Side-chain recognition between a minibinder and Cas2

A histidine stands on one strand of Cas2 from Thermoprotei, a polar ring among valines, isoleucines and a leucine, able to offer a partner both a flat surface and a hydrogen bond. This CRISPR-associated endoribonuclease is the target of a largely helical, 92-residue minibinder. All structures and binding changes described here are computed, and none is confirmed by measurement.

Target sequence: MRVLVIYDISDNAIRSKLADDLIRLGLTRIQRSAFMGYINSSRWKDLVRVCQRWCRGPNDVIHIVPLCDYDWRKVRVFGRPYSHKPLGSGVITYV

Starting binder sequence: NDSPEDEAFMKRHRMSRAQMARLARHLATTLRGLEEDLREGEESGALSPEESAARRRIIRLFRAMIAVLRAHRDEPTLTYAEFHRAKARELQ

The binder's second helix lies across the target's strands, with Leu23 and His26 against that histidine, target His63, and Thr30, Gly33, Leu34 and Asp37 around target Gln31. The third helix sets Phe62 against target Leu4 and Ile30. The fourth brings His84 to target Pro66 and Leu67 and pairs Lys87 with target Asp71. Each variant is made from the current lead and compared with it, beginning with this design.

With histidine in place of Phe83, predicted affinity falls sharply. This phenylalanine, in the binder's fourth helix, only grazes target Val65, yet the variant cannot be placed reliably on the target. So slight a contact does not explain the loss; the nonpolar ring may instead support the binder's own fold. Phe83 stays.

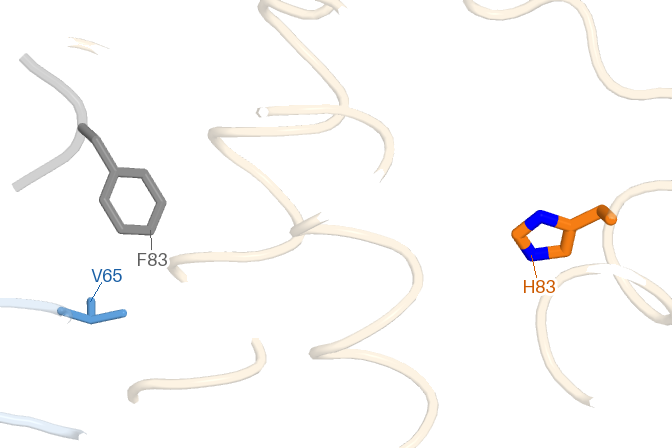
Histidine in place of binder Phe83 near target Val65, with the old side chain gray, the new one orange and the target blue. Each close-up shows one of several predicted models, with close polar atoms joined by dashes; the text goes by what most predictions agree on, which may be fewer bonds.

Alanine in place of Leu23 is judged a large loss in computed affinity. The leucine reaches from the second helix to target His63, and with alanine no dependable bound arrangement emerges. A methyl group is probably too short to fill that space, and the leucine is kept.

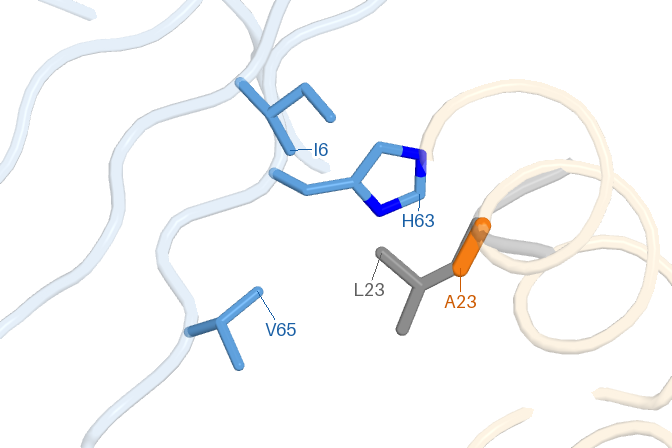
Alanine in place of binder Leu23, with target Ile6, His63 and Val65.

Valine in place of Phe62 is flagged in the prediction for a possible loss of affinity. The ring rests on target Leu4 and Ile30, whereas valine scarcely reaches Leu4. The binder shifts, gaining contacts from Met65 to target Val65 and from His84 to target Trp72, while Thr30 leaves target Gln31. These gains apparently cannot repay the lost hydrophobic bulk, and the current lead stands.

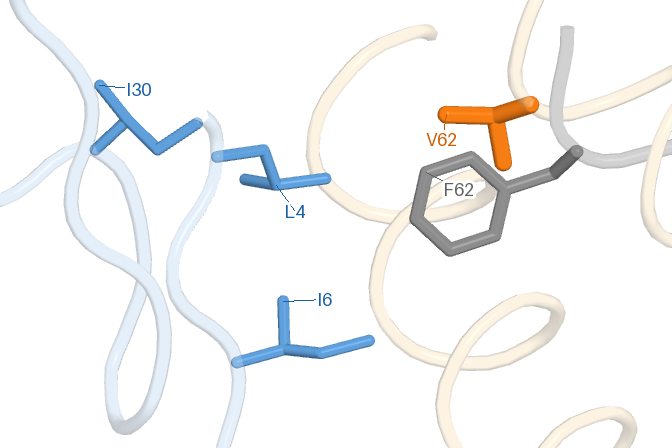
Valine in place of binder Phe62, with target Leu4, Ile6 and Ile30.

Modeling suggests that, with phenylalanine in place of Thr30, the binder loses much of its affinity. The threonine sits midway along the second helix against target Gln31, and the variant finds no convincing fit. A large, rigid ring may hold the helix away from the strands. The mutation is dropped.

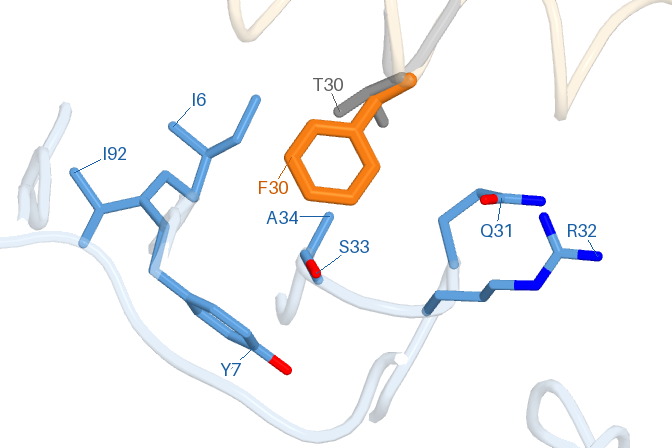
Phenylalanine in place of binder Thr30, with target residues including Ile6, Gln31 and Ala34.

Leucine in place of Thr30 seems to diminish predicted affinity. It trades the contact with target Gln31 for Ile6 and Ala34. As the binder moves, its His26 meets target Tyr7 and its Arg22 loses a hydrogen bond to the backbone of target Asn59. Both larger residues fare worse, suggesting that room is limited here, and threonine remains.

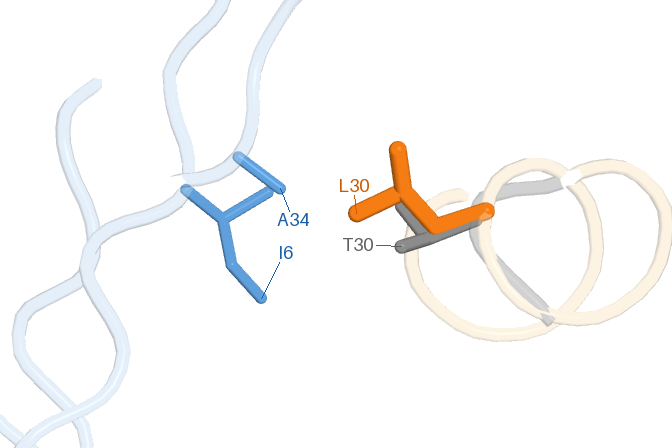
Leucine in place of binder Thr30, with target Ile6 and Ala34.

The variant with serine in place of Arg22 is expected to bind far more tightly than the current lead. The arginine, in the second helix, hydrogen-bonds to the backbone of target Asn59 and lies against Val61. Serine gives up both and, with the binder slightly repositioned, forms a hydrogen bond to target His63. A short polar group plausibly lets the helix settle without the cost of ordering a long, flexible chain. This variant becomes the current lead.

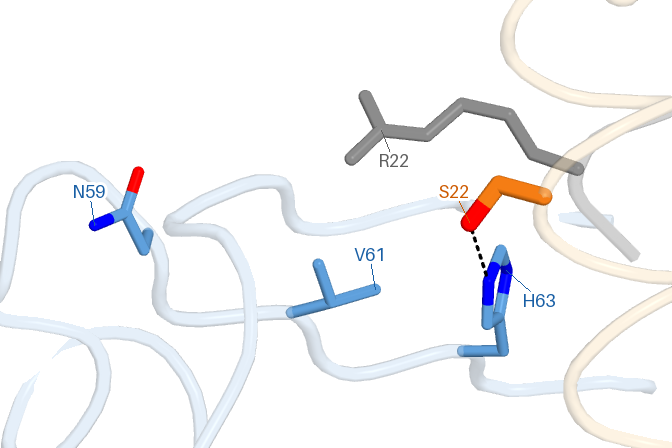
Serine in place of binder Arg22, with target Asn59, Val61 and His63.

As a result of putting methionine in place of His84, computed affinity drops steeply. In the current lead this fourth-helix histidine lies against the target's loop residues Leu67 and Cys68. Methionine touches target Pro66, Leu67 and Trp72 in a shifted complex. The new nonpolar contacts do not appear to substitute for a compact, polar ring, and histidine is retained.

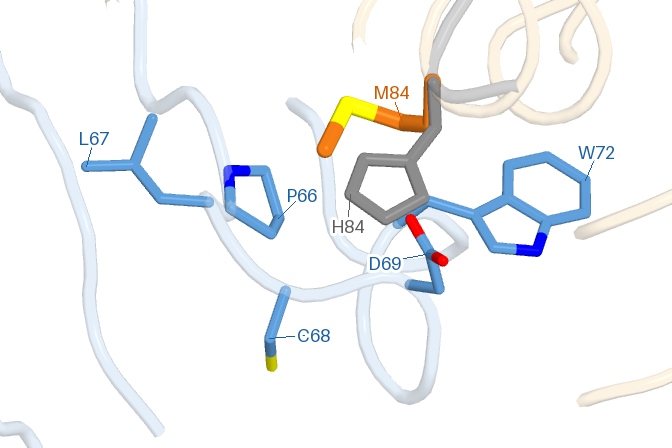
Methionine in place of binder His84, with target Pro66, Leu67, Cys68, Asp69 and Trp72.

For leucine in place of Tyr80, the computed verdict is neutral. The tyrosine, also in the fourth helix, rests on target Pro66 in the current lead. Leucine meets target Val95 instead, and the accompanying shift brings binder Met10 onto target Trp72. The exchanges seem roughly to cancel, and the mutation is not carried forward.

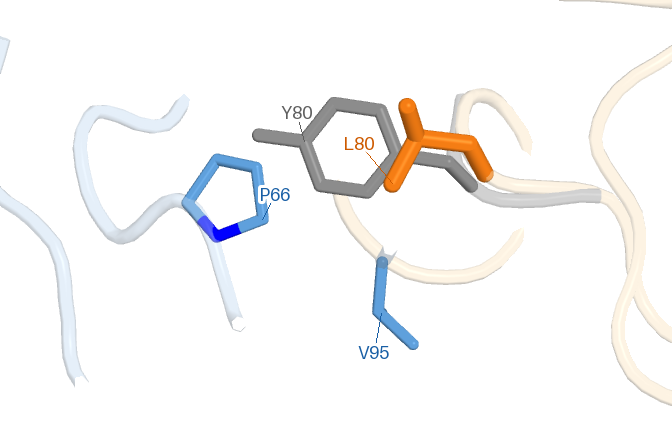
Leucine in place of binder Tyr80, with target Pro66 and Val95.

Lysine in place of Leu23 raises the prospect of a large loss in predicted affinity. The leucine now contacts both target His63 and Val65, while the lysine variant yields no trustworthy complex. Lysine has the length that alanine lacks, but burying its charge against this largely nonpolar surface is probably costly. The current lead is unchanged.

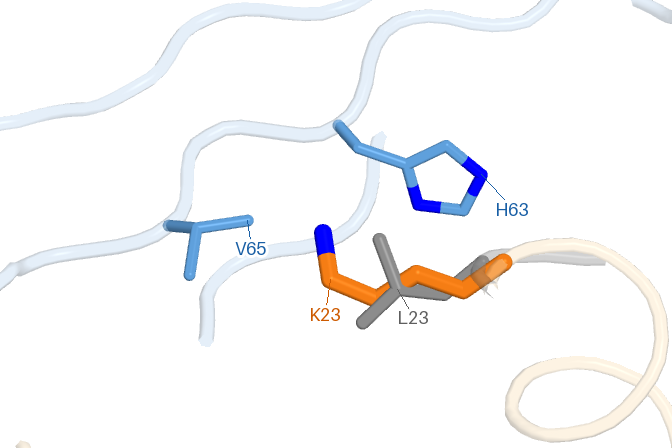
Lysine in place of binder Leu23, with target His63 and Val65.

Modeling indicates that, with serine in place of Arg14, the binder gains affinity. The position lies in a short strand between the first two helices, and neither residue keeps a steady contact with the target. The binder nevertheless shifts, so that its first helix lays Asp6 on target Met1 and Phe9 on target Met1 and Trp44. The benefit therefore looks indirect, perhaps arising from how that helix is seated. The mutation joins Ser22 in the current lead.

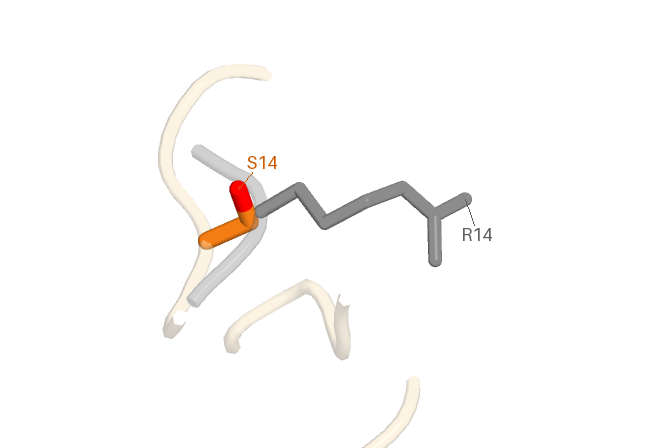
Serine in place of binder Arg14, with no target residue close enough to be drawn.

Valine in place of Tyr80 appears to weaken modeled binding. The contact with target Pro66 gives way to one with Trp72, and the binder adopts a different placement. A short, branched side chain may be unable to reach the proline, and valine is also less suited to a helix than leucine. Tyrosine is kept.

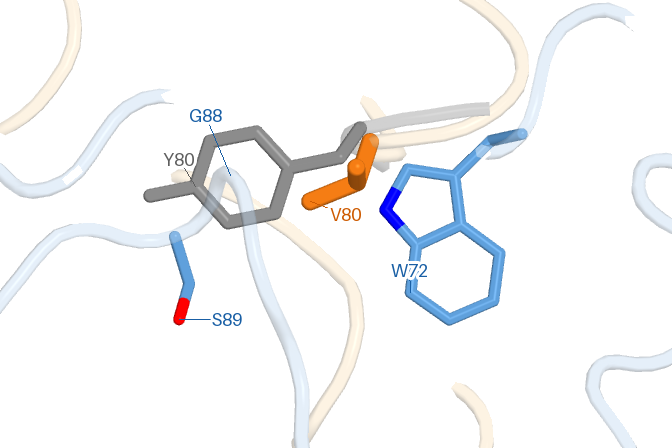
Valine in place of binder Tyr80, with target Trp72, Gly88 and Ser89.

The variant with serine in place of Leu23 should, by prediction, bind far less tightly than the current lead. Leucine covers target His63 and Val65 and also makes a backbone hydrogen bond to His63; with serine, the binder has no well-defined position. Serine suits the neighboring position 22, but here it joins alanine and lysine in pointing to a need for nonpolar bulk. Leu23 stays.

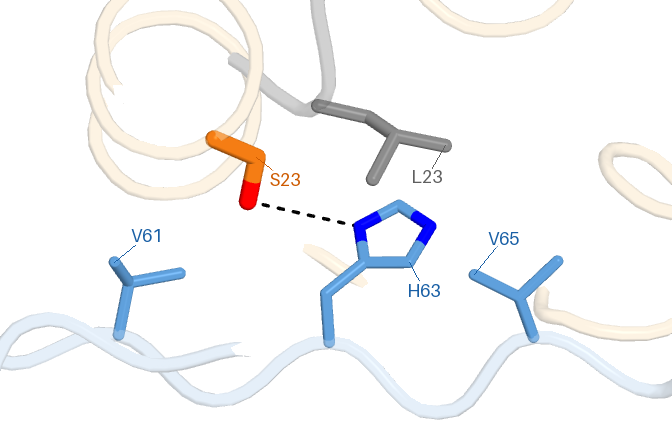
Serine in place of binder Leu23, with target Val61, His63 and Val65.

With tyrosine in place of Phe62, predicted affinity decreases greatly. The phenylalanine of the current lead nestles against target Leu4, Ile6 and Ile30, but tyrosine keeps only Leu4 as the binder moves. The sole chemical difference is a hydroxyl, which probably finds neither room nor a hydrogen-bonding partner among these aliphatic side chains. The variant is set aside.

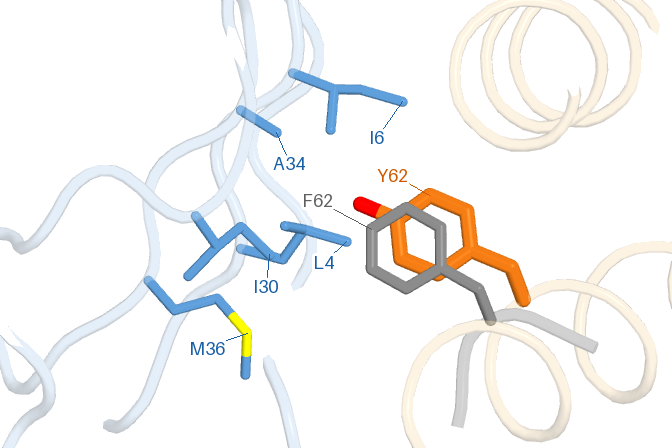
Tyrosine in place of binder Phe62, with target Leu4, Ile6, Ile30, Ala34 and Met36.

Isoleucine in place of His84 is assessed as a large loss in computed affinity. The histidine now hydrogen-bonds to the backbone of target Pro66 while resting on Leu67 and Cys68. Isoleucine merely brushes Pro66 and Cys68. In the shifted complex, binder Phe9 also loses target Met1 and Pro66, and binder Phe62 loses target Ile6. As with methionine, a nonpolar chain seems unable to reproduce the ring's shape and polarity, so His84 remains.

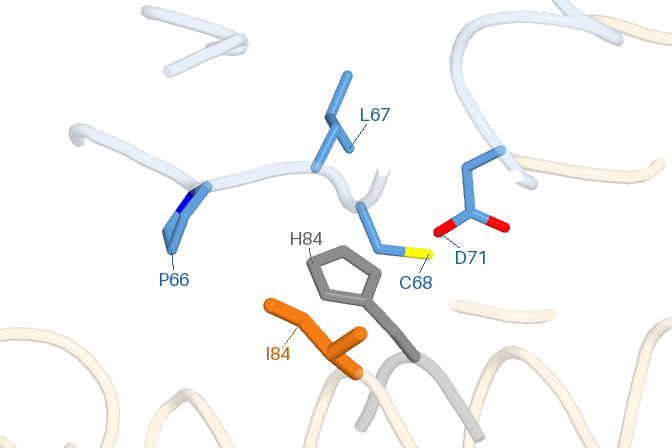
Isoleucine in place of binder His84, with target Pro66, Leu67, Cys68 and Asp71.

For methionine in place of Tyr80, the prediction signals a possible loss of affinity. Methionine contacts target Tyr94 rather than Pro66, and the binder's shift brings its His13 to Tyr94 as well. Meanwhile binder Phe62 parts from target Ile6, and binder His84 from target Cys68. The new contacts seem to come at the expense of more useful ones, and the mutation is not kept.

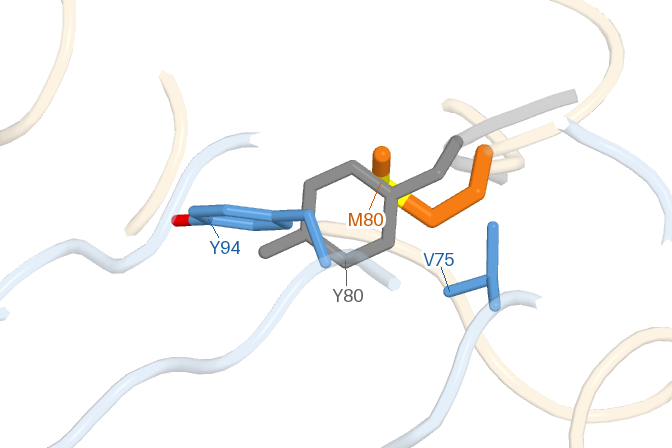
Methionine in place of binder Tyr80, with target Val75 and Tyr94.

Modeling suggests that, with aspartate in place of Asn1, the binder retains about the same affinity. The asparagine, at the binder's amino terminus, hardly meets target Asp69, whereas aspartate makes a backbone hydrogen bond to it. A bond at a mobile chain end may be worth little, or the nearby like charges may offset it. The current lead keeps its asparagine.

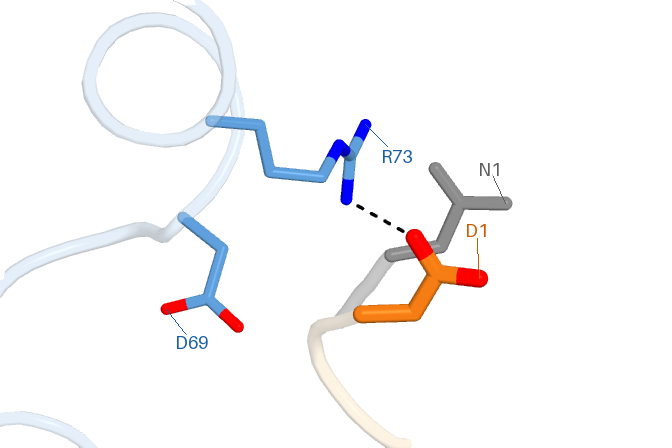
Aspartate in place of binder Asn1, with target Asp69 and Arg73.

The best design overall carries serine in place of Arg22 and serine in place of Arg14, and its predicted binding ranks far above that of the starting design.

Final binder sequence: NDSPEDEAFMKRHSMSRAQMASLARHLATTLRGLEEDLREGEESGALSPEESAARRRIIRLFRAMIAVLRAHRDEPTLTYAEFHRAKARELQ

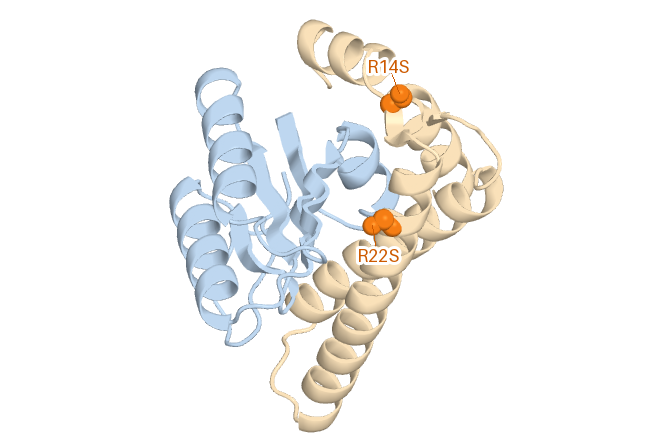
The whole final complex, with the target pale blue, the binder pale orange and the side chains that differ from the start as orange spheres.

The predictions favor a binder that meets target His63 with both kinds of chemistry: a small hydrogen-bonding serine at position 22, and a leucine at 23 that also covers target Val65, with His26 alongside. They favor phenylalanine at 62 against target Leu4, Ile6 and Ile30, histidine at 84 against target Pro66 to Cys68, and a compact threonine at 30 beside target Gln31. Binder position 80 accepts tyrosine or, in the one background tested, leucine, but does less well with valine or methionine. Two binder positions matter despite little or no direct contact: phenylalanine is preferred to histidine at 83, and serine to arginine at 14. The hydrogen bond from binder Asp37 to target Gln31 and the salt bridge from binder Lys87 to target Asp71 appear in both the starting and final designs, though no variant tests them.

The models disfavor shrinking or charging the binder's Leu23, shrinking Phe62 or giving it a hydroxyl, putting a bulky residue at position 30, and replacing His84 with a nonpolar chain. They also caution against valuing a new contact in isolation, since several variants gain contacts and still bind less well in prediction.